A phenylalanine on an exposed strand was the most distinctive residue of this site, on a MarR family transcriptional regulator from Haloarculaceae. The binder was an 88-residue minibinder. All structures and changes in binding described here were computed, and none was measured.

Target sequence: MDRPNCPVLAAAVKRYDATGQPVTAASIASALQQRESAVGTRLSRLVDCELLAPADGGYRPTVTGREFLDLEAECGPFIVDIDGDPRS

Starting binder: HSHRHWSPAEILARMRERVREIIREVAREFGLSPEEVARLVRFKMRLIERGGRYRLRIILAFEDPEVVEALKERFRRAGYRVLELARQ

In silico complex, binder last:
């Protein structure tokens, strides 16, 4: 029965690609037939992981969010930032 | 004679080797062969330049949650920033 573990992210990317405009919690909630408050909580989590970014009027996908969907990973991946010093 | 400037490719190679080293260490803890790791670890990586320094961003996924937690802890112990969706 389950679909992608992060349907909010997938819906946000799909809608952004279709409209070229930042997506709102209301539009995602309508598309997924979910309560706007629940979608808002999921959007906040996606922003915290840099899978989406806030934009004027809503949210936009990040490169990281698109890469996550390409992995087909569940909503539970992690991101690591490795710093390098070329003078070592 | 000081080090010459490194190319983005050289920097990426060093950072990838550091990532491989950490993954190998954790894989050994769980008895995973190098071949199993190569098939089971899913990732995307991207080199980012910020403020004259390089950062390798990696999205990592693995199906076994114990392995995932060990990877996160090892990357954190190495001093790297780890981003993850909040858990219950």
């Amino acid at each position: 029965m389950d679909r992608p573990n992060c349907p909010v992210l997938a819906a946000a990317v799909k809608r952004y690609d279709a409209t070229g405009q930042p997506v709102t919690a209301a539009s995602i909630a309508s598309a997924l037939q979910q309560r706007e408050s629940a979608v808002g909580t999921r959007l906040s989590r996606l922003v915290d992981c840099e899978l989406l970014a806030p934009a004027d009027g809503g949210y936009r996908p990040t490169v990281t969010g698109r890469e996550f969907l390409d992995l087909e990973a569940e909503c539970g991946p992690f991101i690591v930032d490795i710093d390098g010093d070329p003078r070592s | 004679h000081s080090h010459r400037h490194w190319s983005p490719a050289e920097i990426l190679a060093r950072m990838r080797e550091r990532v491989r080293e950490i993954i190998r260490e954790v894989a050994r803890e769980f008895g995973l062969s190098p071949e199993e790791v190569a098939r089971l670890v899913r990732f995307k990586m991207r080199l980012i330049e910020r403020g004259g320094r390089y950062r390798l961003r990696i999205i990592l996924a693995f199906e076994d949650p114990e392995v995932v937690e060990a990877l996160k802890e090892r990357f954190r112990r190495a001093g790297y920033r780890v981003l993850e969706l909040a858990r219950q």

In the starting model, the binder's second and third strands paired through backbone hydrogen bonds with the target strand running from Phe78 to Asp83. The binder's third helix surrounded target Phe78, and binder arginines formed salt bridges with target Glu50, Glu67, Asp81 and Asp83. Each design carried replacements in the binder and was compared with the working design, meaning the best one up to that point.

The first design, p.Met15Ile, changed a first-helix methionine that lay against target Asp83 and Gly84. When it was introduced into the starting binder, predicted binding weakened, and it was not kept. Ile15 held those contacts and added target Ile82, but binder Arg46 lost its salt bridge to target Glu67. The stiffer, branched side chain may have shifted how the binder sat.

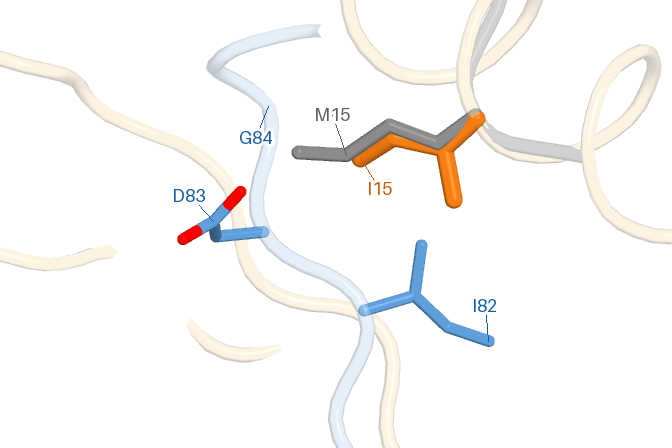
Replacement p.Met15Ile near target Ile82, Asp83 and Gly84, with the old binder overlaid on the new pose, the old side chain gray, the new one orange and target residues blue. Each close-up shows one of several predicted models, with close polar atoms joined by dashes; the text goes by what most predictions agree on, which may be fewer bonds.

In p.Tyr54Trp, the old second-strand residue met the target through a backbone hydrogen bond to Gly84. The variant's predicted affinity roughly matched the working design, so tyrosine stayed. Tryptophan kept that bond, spread over target Ile82 through Pro86 and hydrogen-bonded to the Asp85 backbone. Binder Met15 and Val19 lost contacts, which may have offset the gain.

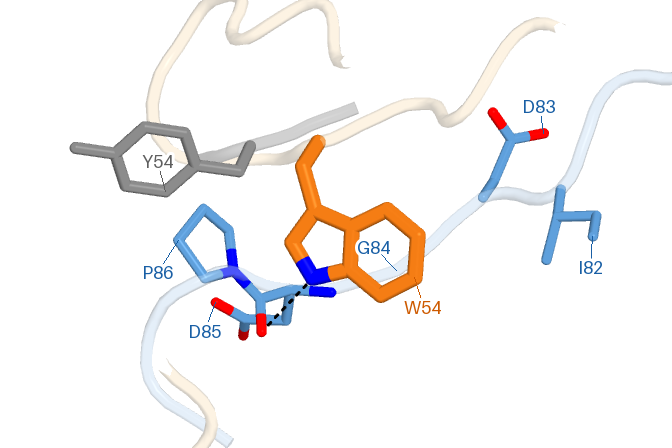
Replacement p.Tyr54Trp beside target Ile82 through Pro86.

Next came p.Ile59Ser/p.Glu84Arg/p.Gln88Tyr. Second-strand Ile59 rested against target helix residues Thr64, Glu67, Phe68 and Leu71, while the two loop residues only grazed the target. The computed binding call was far weaker than for the working design. No reliable complex emerged. Putting a small polar serine on a largely nonpolar patch was a plausible cause, though it was not tested alone.

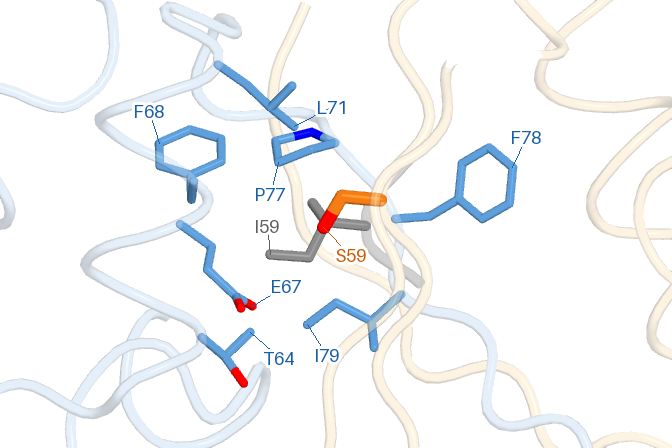
Replacement p.Ile59Ser, overlaid on the earlier pose, near target Thr64, Glu67, Phe68 and Leu71.

Design p.Arg81Glu/p.Leu83Phe/p.Leu85Glu altered the third strand and following loop. Arg81 formed salt bridges with target Glu50 and Asp81, Leu83 touched target Glu50 and Ile79, and Leu85 touched target Arg45, Cys49 and Cys75. Introducing the three gave a steep decline in predicted binding. The binder could not be placed with confidence. Repulsion between the new glutamates and the acidic site may have contributed, as may the bulk of phenylalanine.

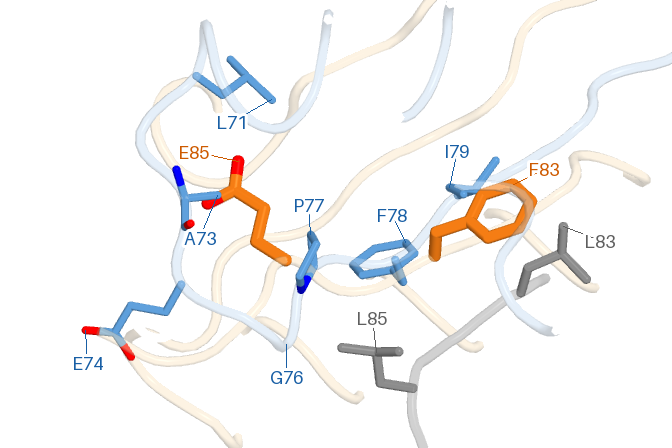
Replacements p.Leu83Phe/p.Leu85Glu, overlaid on the earlier pose, with target Leu71, Glu74, Pro77, Phe78 and Ile79.

The single replacement p.Leu85Pro addressed the same loop leucine beside target Arg45, Cys49 and Cys75. Its predicted affinity was classed as improved, and it became the working design. Pro85 still touched target Cys49 and now nestled against Leu51 and Phe68. The compact ring probably suited this nonpolar patch, and proline's restricted backbone may have steadied the loop.

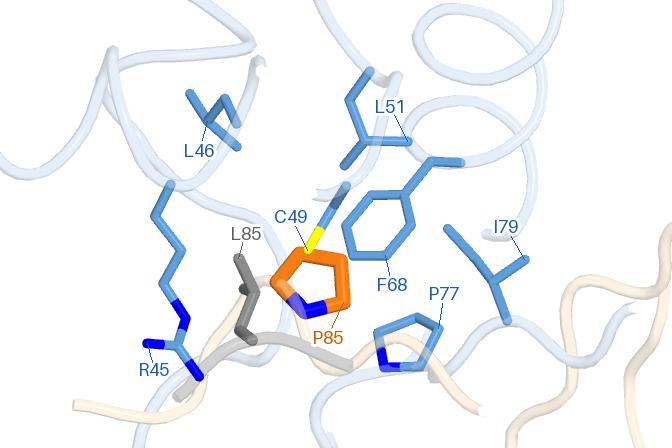
Replacement p.Leu85Pro among target Arg45, Cys49, Leu51 and Phe68.

With Pro85 in place, p.Leu60Phe changed a second-strand leucine that both leaned on target Phe78 and paired with its backbone. When it entered the working design, modelled binding weakened. Phe60 kept both interactions and reached target Val80, but binder Phe75 lost contact with target Phe78. The larger ring may have crowded an already well-filled cluster.

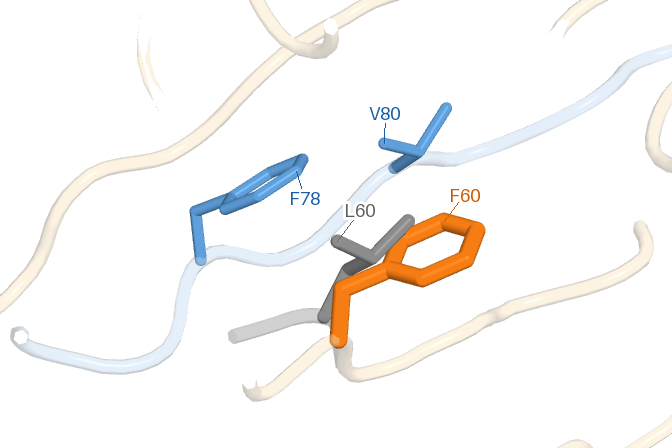
Replacement p.Leu60Phe beside target Phe78 and Val80.

In p.Arg14Asp/p.Tyr80Ile/p.Arg81Leu, Arg14 had no consistent target partner, Tyr80 lay against target Ile82, and Arg81 paired with target Glu50 and Asp81. This variant's predicted affinity fell far below that of the working design. There was no dependable model of the complex. Leucine could not have made the arginine's salt bridges, a likely cost, but the other replacements could also have mattered.

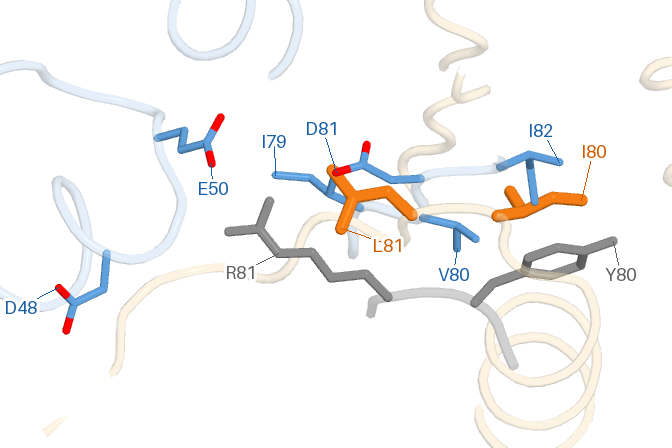
Replacements p.Tyr80Ile/p.Arg81Leu, overlaid on the earlier pose, near target Glu50, Val80, Asp81 and Ile82.

Design p.Leu56Lys replaced a second-strand leucine that touched target Ile82 and hydrogen-bonded to its backbone. The prediction called binding much weaker. Lys56 retained both interactions, while binder Lys44 and Arg46 lost some contact with the target helix. The local contacts did not explain so large a drop; holding a charge beside a nonpolar isoleucine may have been costly.

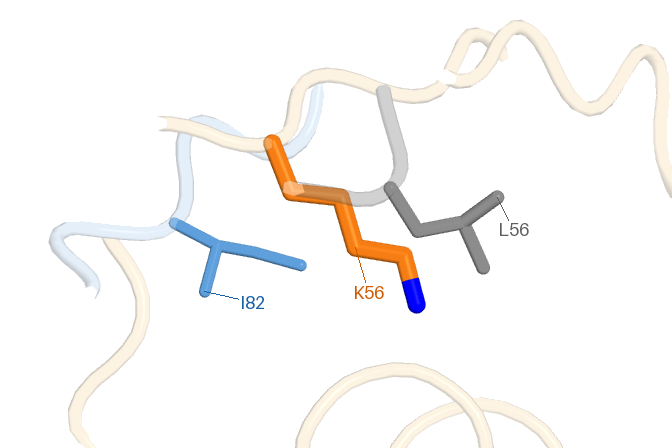
Replacement p.Leu56Lys beside target Ile82.

Replacement p.Tyr54Arg returned to the tyrosine whose backbone bonded to target Gly84. Introducing it gave no appreciable shift in predicted binding, and it was not adopted. Arg54 made the same bond, although neighbouring Arg55 lost its salt bridge to target Asp83. An interaction made through the backbone probably left the side chain free to vary.

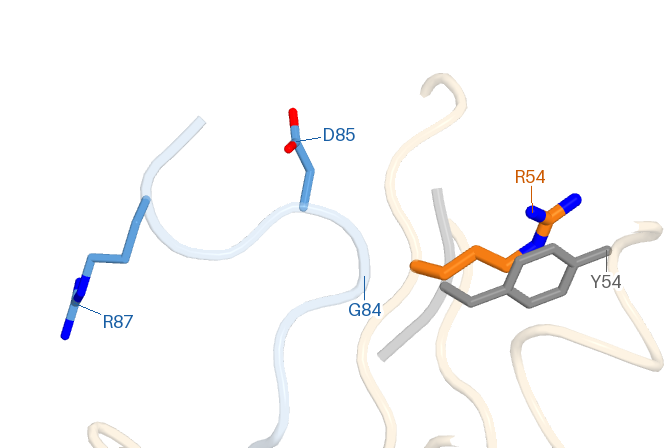
Replacement p.Tyr54Arg near target Gly84, Asp85 and Arg87.

Design p.Arg42Val/p.Gly52Met/p.Arg81Ile combined two marginal positions, Arg42 near target Leu71 and Gly52 near target Pro86 and Arg87, with the arginine bridging target Glu50 and Asp81. Its computed affinity was classed as severely compromised. No trustworthy arrangement of the pair was found. Loss of the charge at binder position 81 was again a suspect, though not an isolated one.

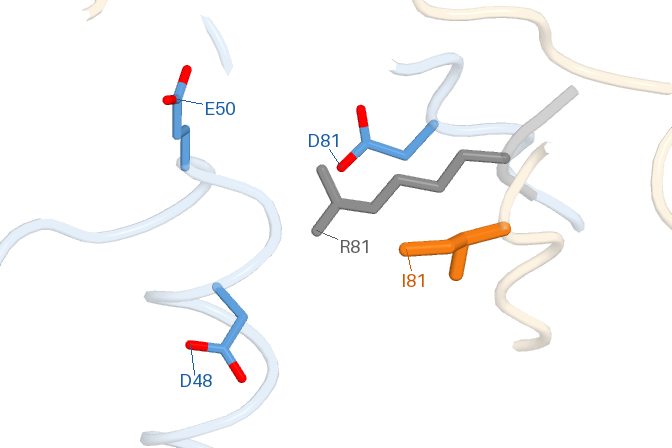
Replacement p.Arg81Ile near target Asp48, Glu50 and Asp81.

Replacement p.Arg46Ala shortened a first-strand arginine that touched target Val63, hydrogen-bonded to Thr64 and formed a salt bridge with Glu67. When it was made in the working design, predicted binding weakened. Ala46 had no lasting target contact, and binder Lys44 also came away from target Glu67, Asp70 and Leu71. The arginine probably helped hold this whole strand against the target helix.

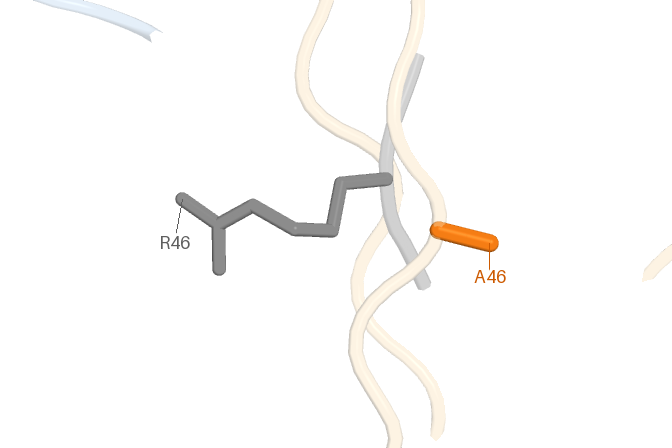
Replacement p.Arg46Ala, with the old binder overlaid on the new pose and no target residue close enough to draw.

In p.Val68Tyr/p.Tyr80Val/p.Arg87Trp, third-helix Val68 touched target Phe78, Tyr80 touched target Ile82, and the Arg87 backbone bonded to target Arg45. The variant's expected affinity was about level with the working design, which was retained. Tyr68 reached target Cys75, Gly76 and Phe78, with a hydrogen bond to the Gly76 backbone. Binder Val80 met target Val80 and Ile82, while Trp87 exchanged the bond to target Arg45 for contact with Asn5. Gains and losses may have cancelled.

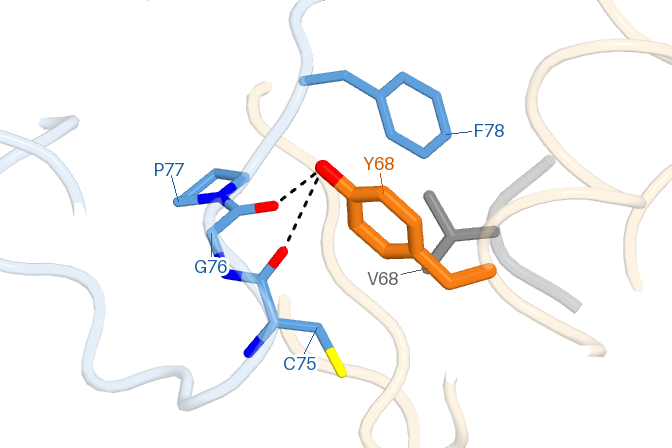
Replacement p.Val68Tyr beside target Cys75 through Phe78.

Design p.Ile58Val/p.Leu60Gly/p.Arg87Glu changed the residues paired with the backbones of target Val80 and Phe78, plus the loop residue bonded to target Arg45. The modelled binding call was greatly weakened. Strand pairing survived, but Gly60 had no side chain to lay against target Phe78, and Glu87 only brushed the target. Binder Arg46 and Arg57 also lost their hydrogen bonds to target Thor64. Glycine may have loosened the strand, although its share could not be separated.

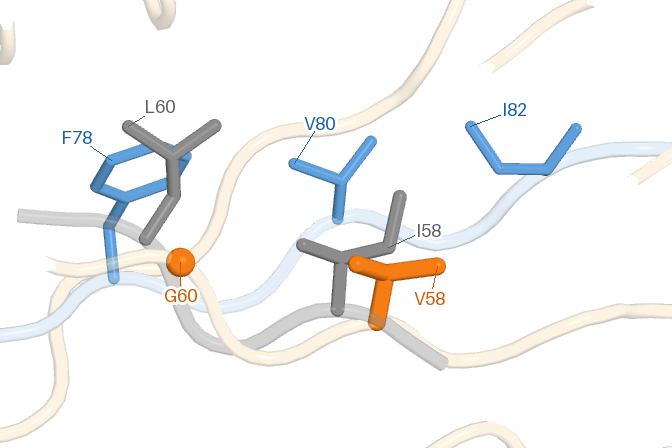
Replacements p.Ile58Val/p.Leu60Gly along target Phe78, Val80 and Ile82.

In p.Lys44Asn/p.Ile59Met/p.Arg81Met, Lys44 lay along target Glu67, Asp70 and Leu71, Ile59 sat on the same helix, and Arg81 bridged target Glu50 and Asp81. Introducing these produced a large decline in predicted binding. Asn44 made no steady contact, Met59 touched target Phe68, Pro77 and Ile79, and Met81 kept only its backbone bond to target Asp81. Binder Arg46 lost its hold as well. Removing two positive charges facing an acidic surface was a plausible part of the cause.

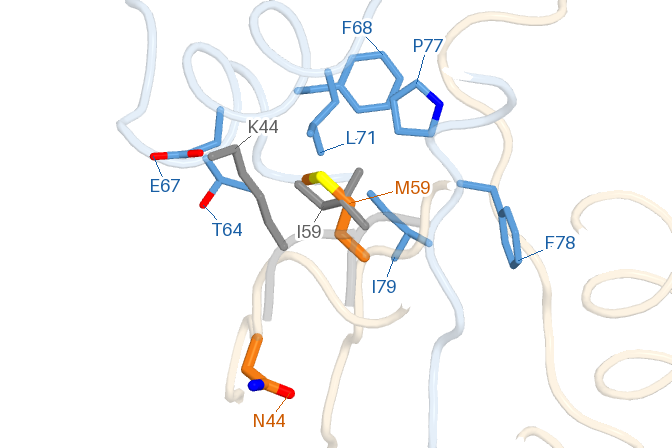
Replacements p.Lys44Asn/p.Ile59Met near target Glu67, Phe68, Leu71, Pro77 and Ile79.

Replacement p.Leu60Glu put an acid in place of the leucine against target Phe78. Predicted affinity was classed as heavily compromised, and no credible complex was obtained. A carboxylate was probably ill suited to this nonpolar cluster. Together with the phenylalanine and glycine designs, this suggested that both size and hydrophobicity mattered here.

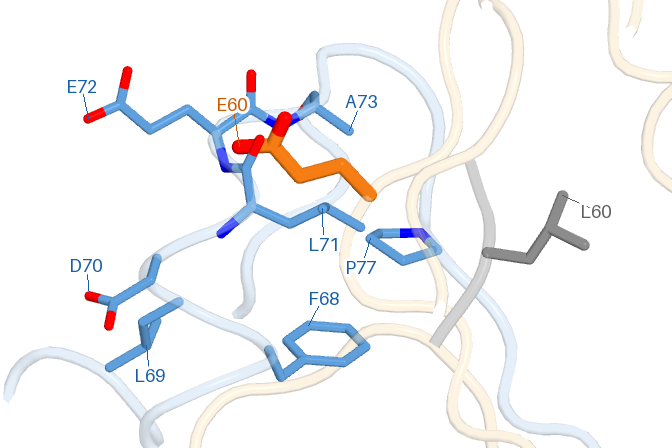
Replacement p.Leu60Glu, overlaid on the earlier pose, with target Phe68 through Ala73 and Pro77.

Design p.Arg14Val/p.Ile59Val/p.Val68Ser changed an arginine without a steady target partner, the isoleucine on target Thr64, Glu67, Phe68 and Leu71, and the valine on target Phe78. When these were introduced, predicted binding improved, and all three joined Pro85 in the working design. Val14 and nearby binder Ile11 now touched target Pro86. Val59 kept the helix contacts except target Thr64, Ser68 only skimmed target Phe78, and binder Glu63 reached target Ala73. The new nonpolar contact with target Pro86 may have helped, but no single replacement could be credited.

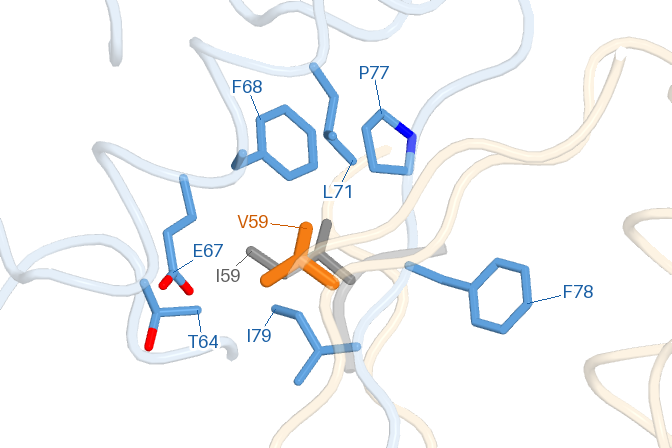
Replacement p.Ile59Val near target Thr64, Glu67, Phe68 and Leu71.

Replacement p.Ala61Tyr enlarged a second-strand alanine that rested on target Pro77. The variant's predicted affinity decreased sharply relative to the working design. Its position on the target was too uncertain to show new contacts. There may have been no room for an aromatic ring so close to the target loop.

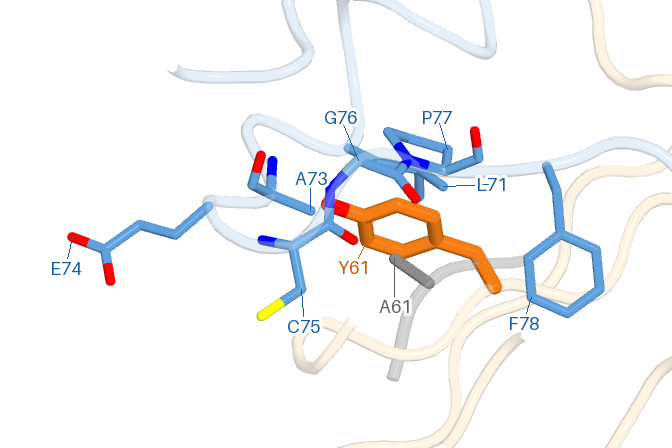
Replacement p.Ala61Tyr, overlaid on the earlier pose, near target Leu71 and Ala73 through Phe78.

Design p.Tyr54His placed a smaller ring at the position bonded to the backbone of target Gly84. The computed binding call was essentially unchanged, and tyrosine remained. His54 preserved the bond, while binder Arg55 lost some contact with target Asp83. As with tryptophan and arginine, the backbone appeared to do the work.

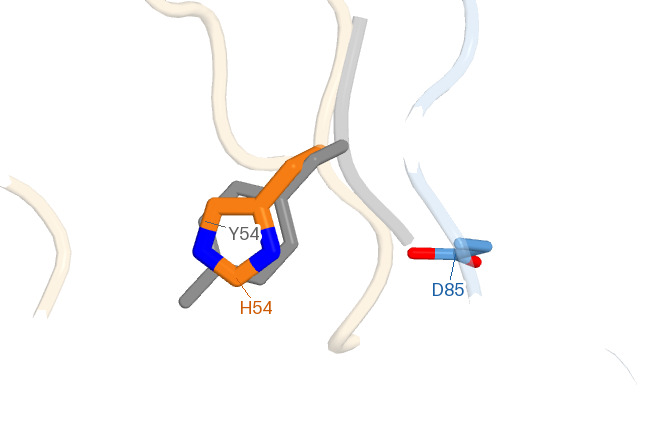
Replacement p.Tyr54His beside target Asp85.

The best design overall was p.Arg14Val/p.Ile59Val/p.Val68Ser/p.Leu85Pro. It was predicted to bind far better than the starting binder, and its interface was modelled with confidence.

Final binder: HSHRHWSPAEILAVMRERVREIIREVAREFGLSPEEVARLVRFKMRLIERGGRYRLRIVLAFEDPEVSEALKERFRRAGYRVLEPARQ

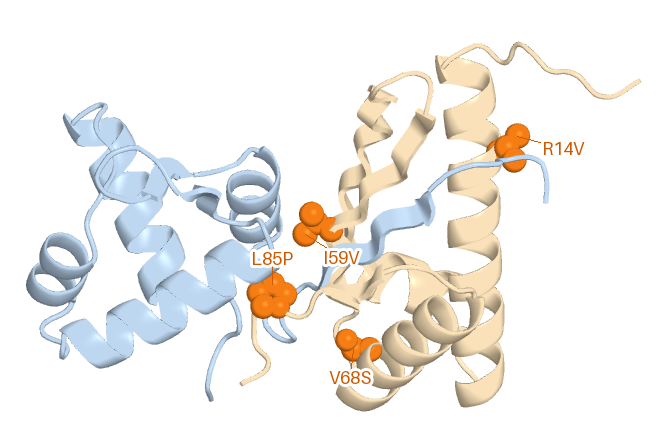
The whole final complex, with the target pale blue, the binder pale orange and side chains that differ from the start as orange spheres.

The predictions favored a binder that paired with both edges of the target strand, through binder positions 54, 56, 58 and 60 on one side and 81 and 83 on the other, and covered target Phe78, Val80 and Ile82 with nonpolar side chains. Leucine was preferred at binder positions 56 and 60, and small alanine at 61. Valine or isoleucine at binder position 59 suited the target helix, and proline at 85 suited the patch formed by target Cys49, Leu51 and Phe68. Binder position 54 accepted varied side chains, as did 68 in combined designs, and valine at 14 belonged to a favored combination.

Around that core, the predictions favored positive side chains facing the target's acids. Binder Arg46 was supported by a single replacement, and every design lacking Arg81 fared far worse, although always with other changes present. Binder Lys44, Arg55 and Arg57 also met acidic residues but were never tested alone. The changes to avoid, by these predictions, were charge at binder position 56 or 60, extra bulk at 60 or 61, isoleucine in place of Met15, and removal of the arginines at 46 and 81.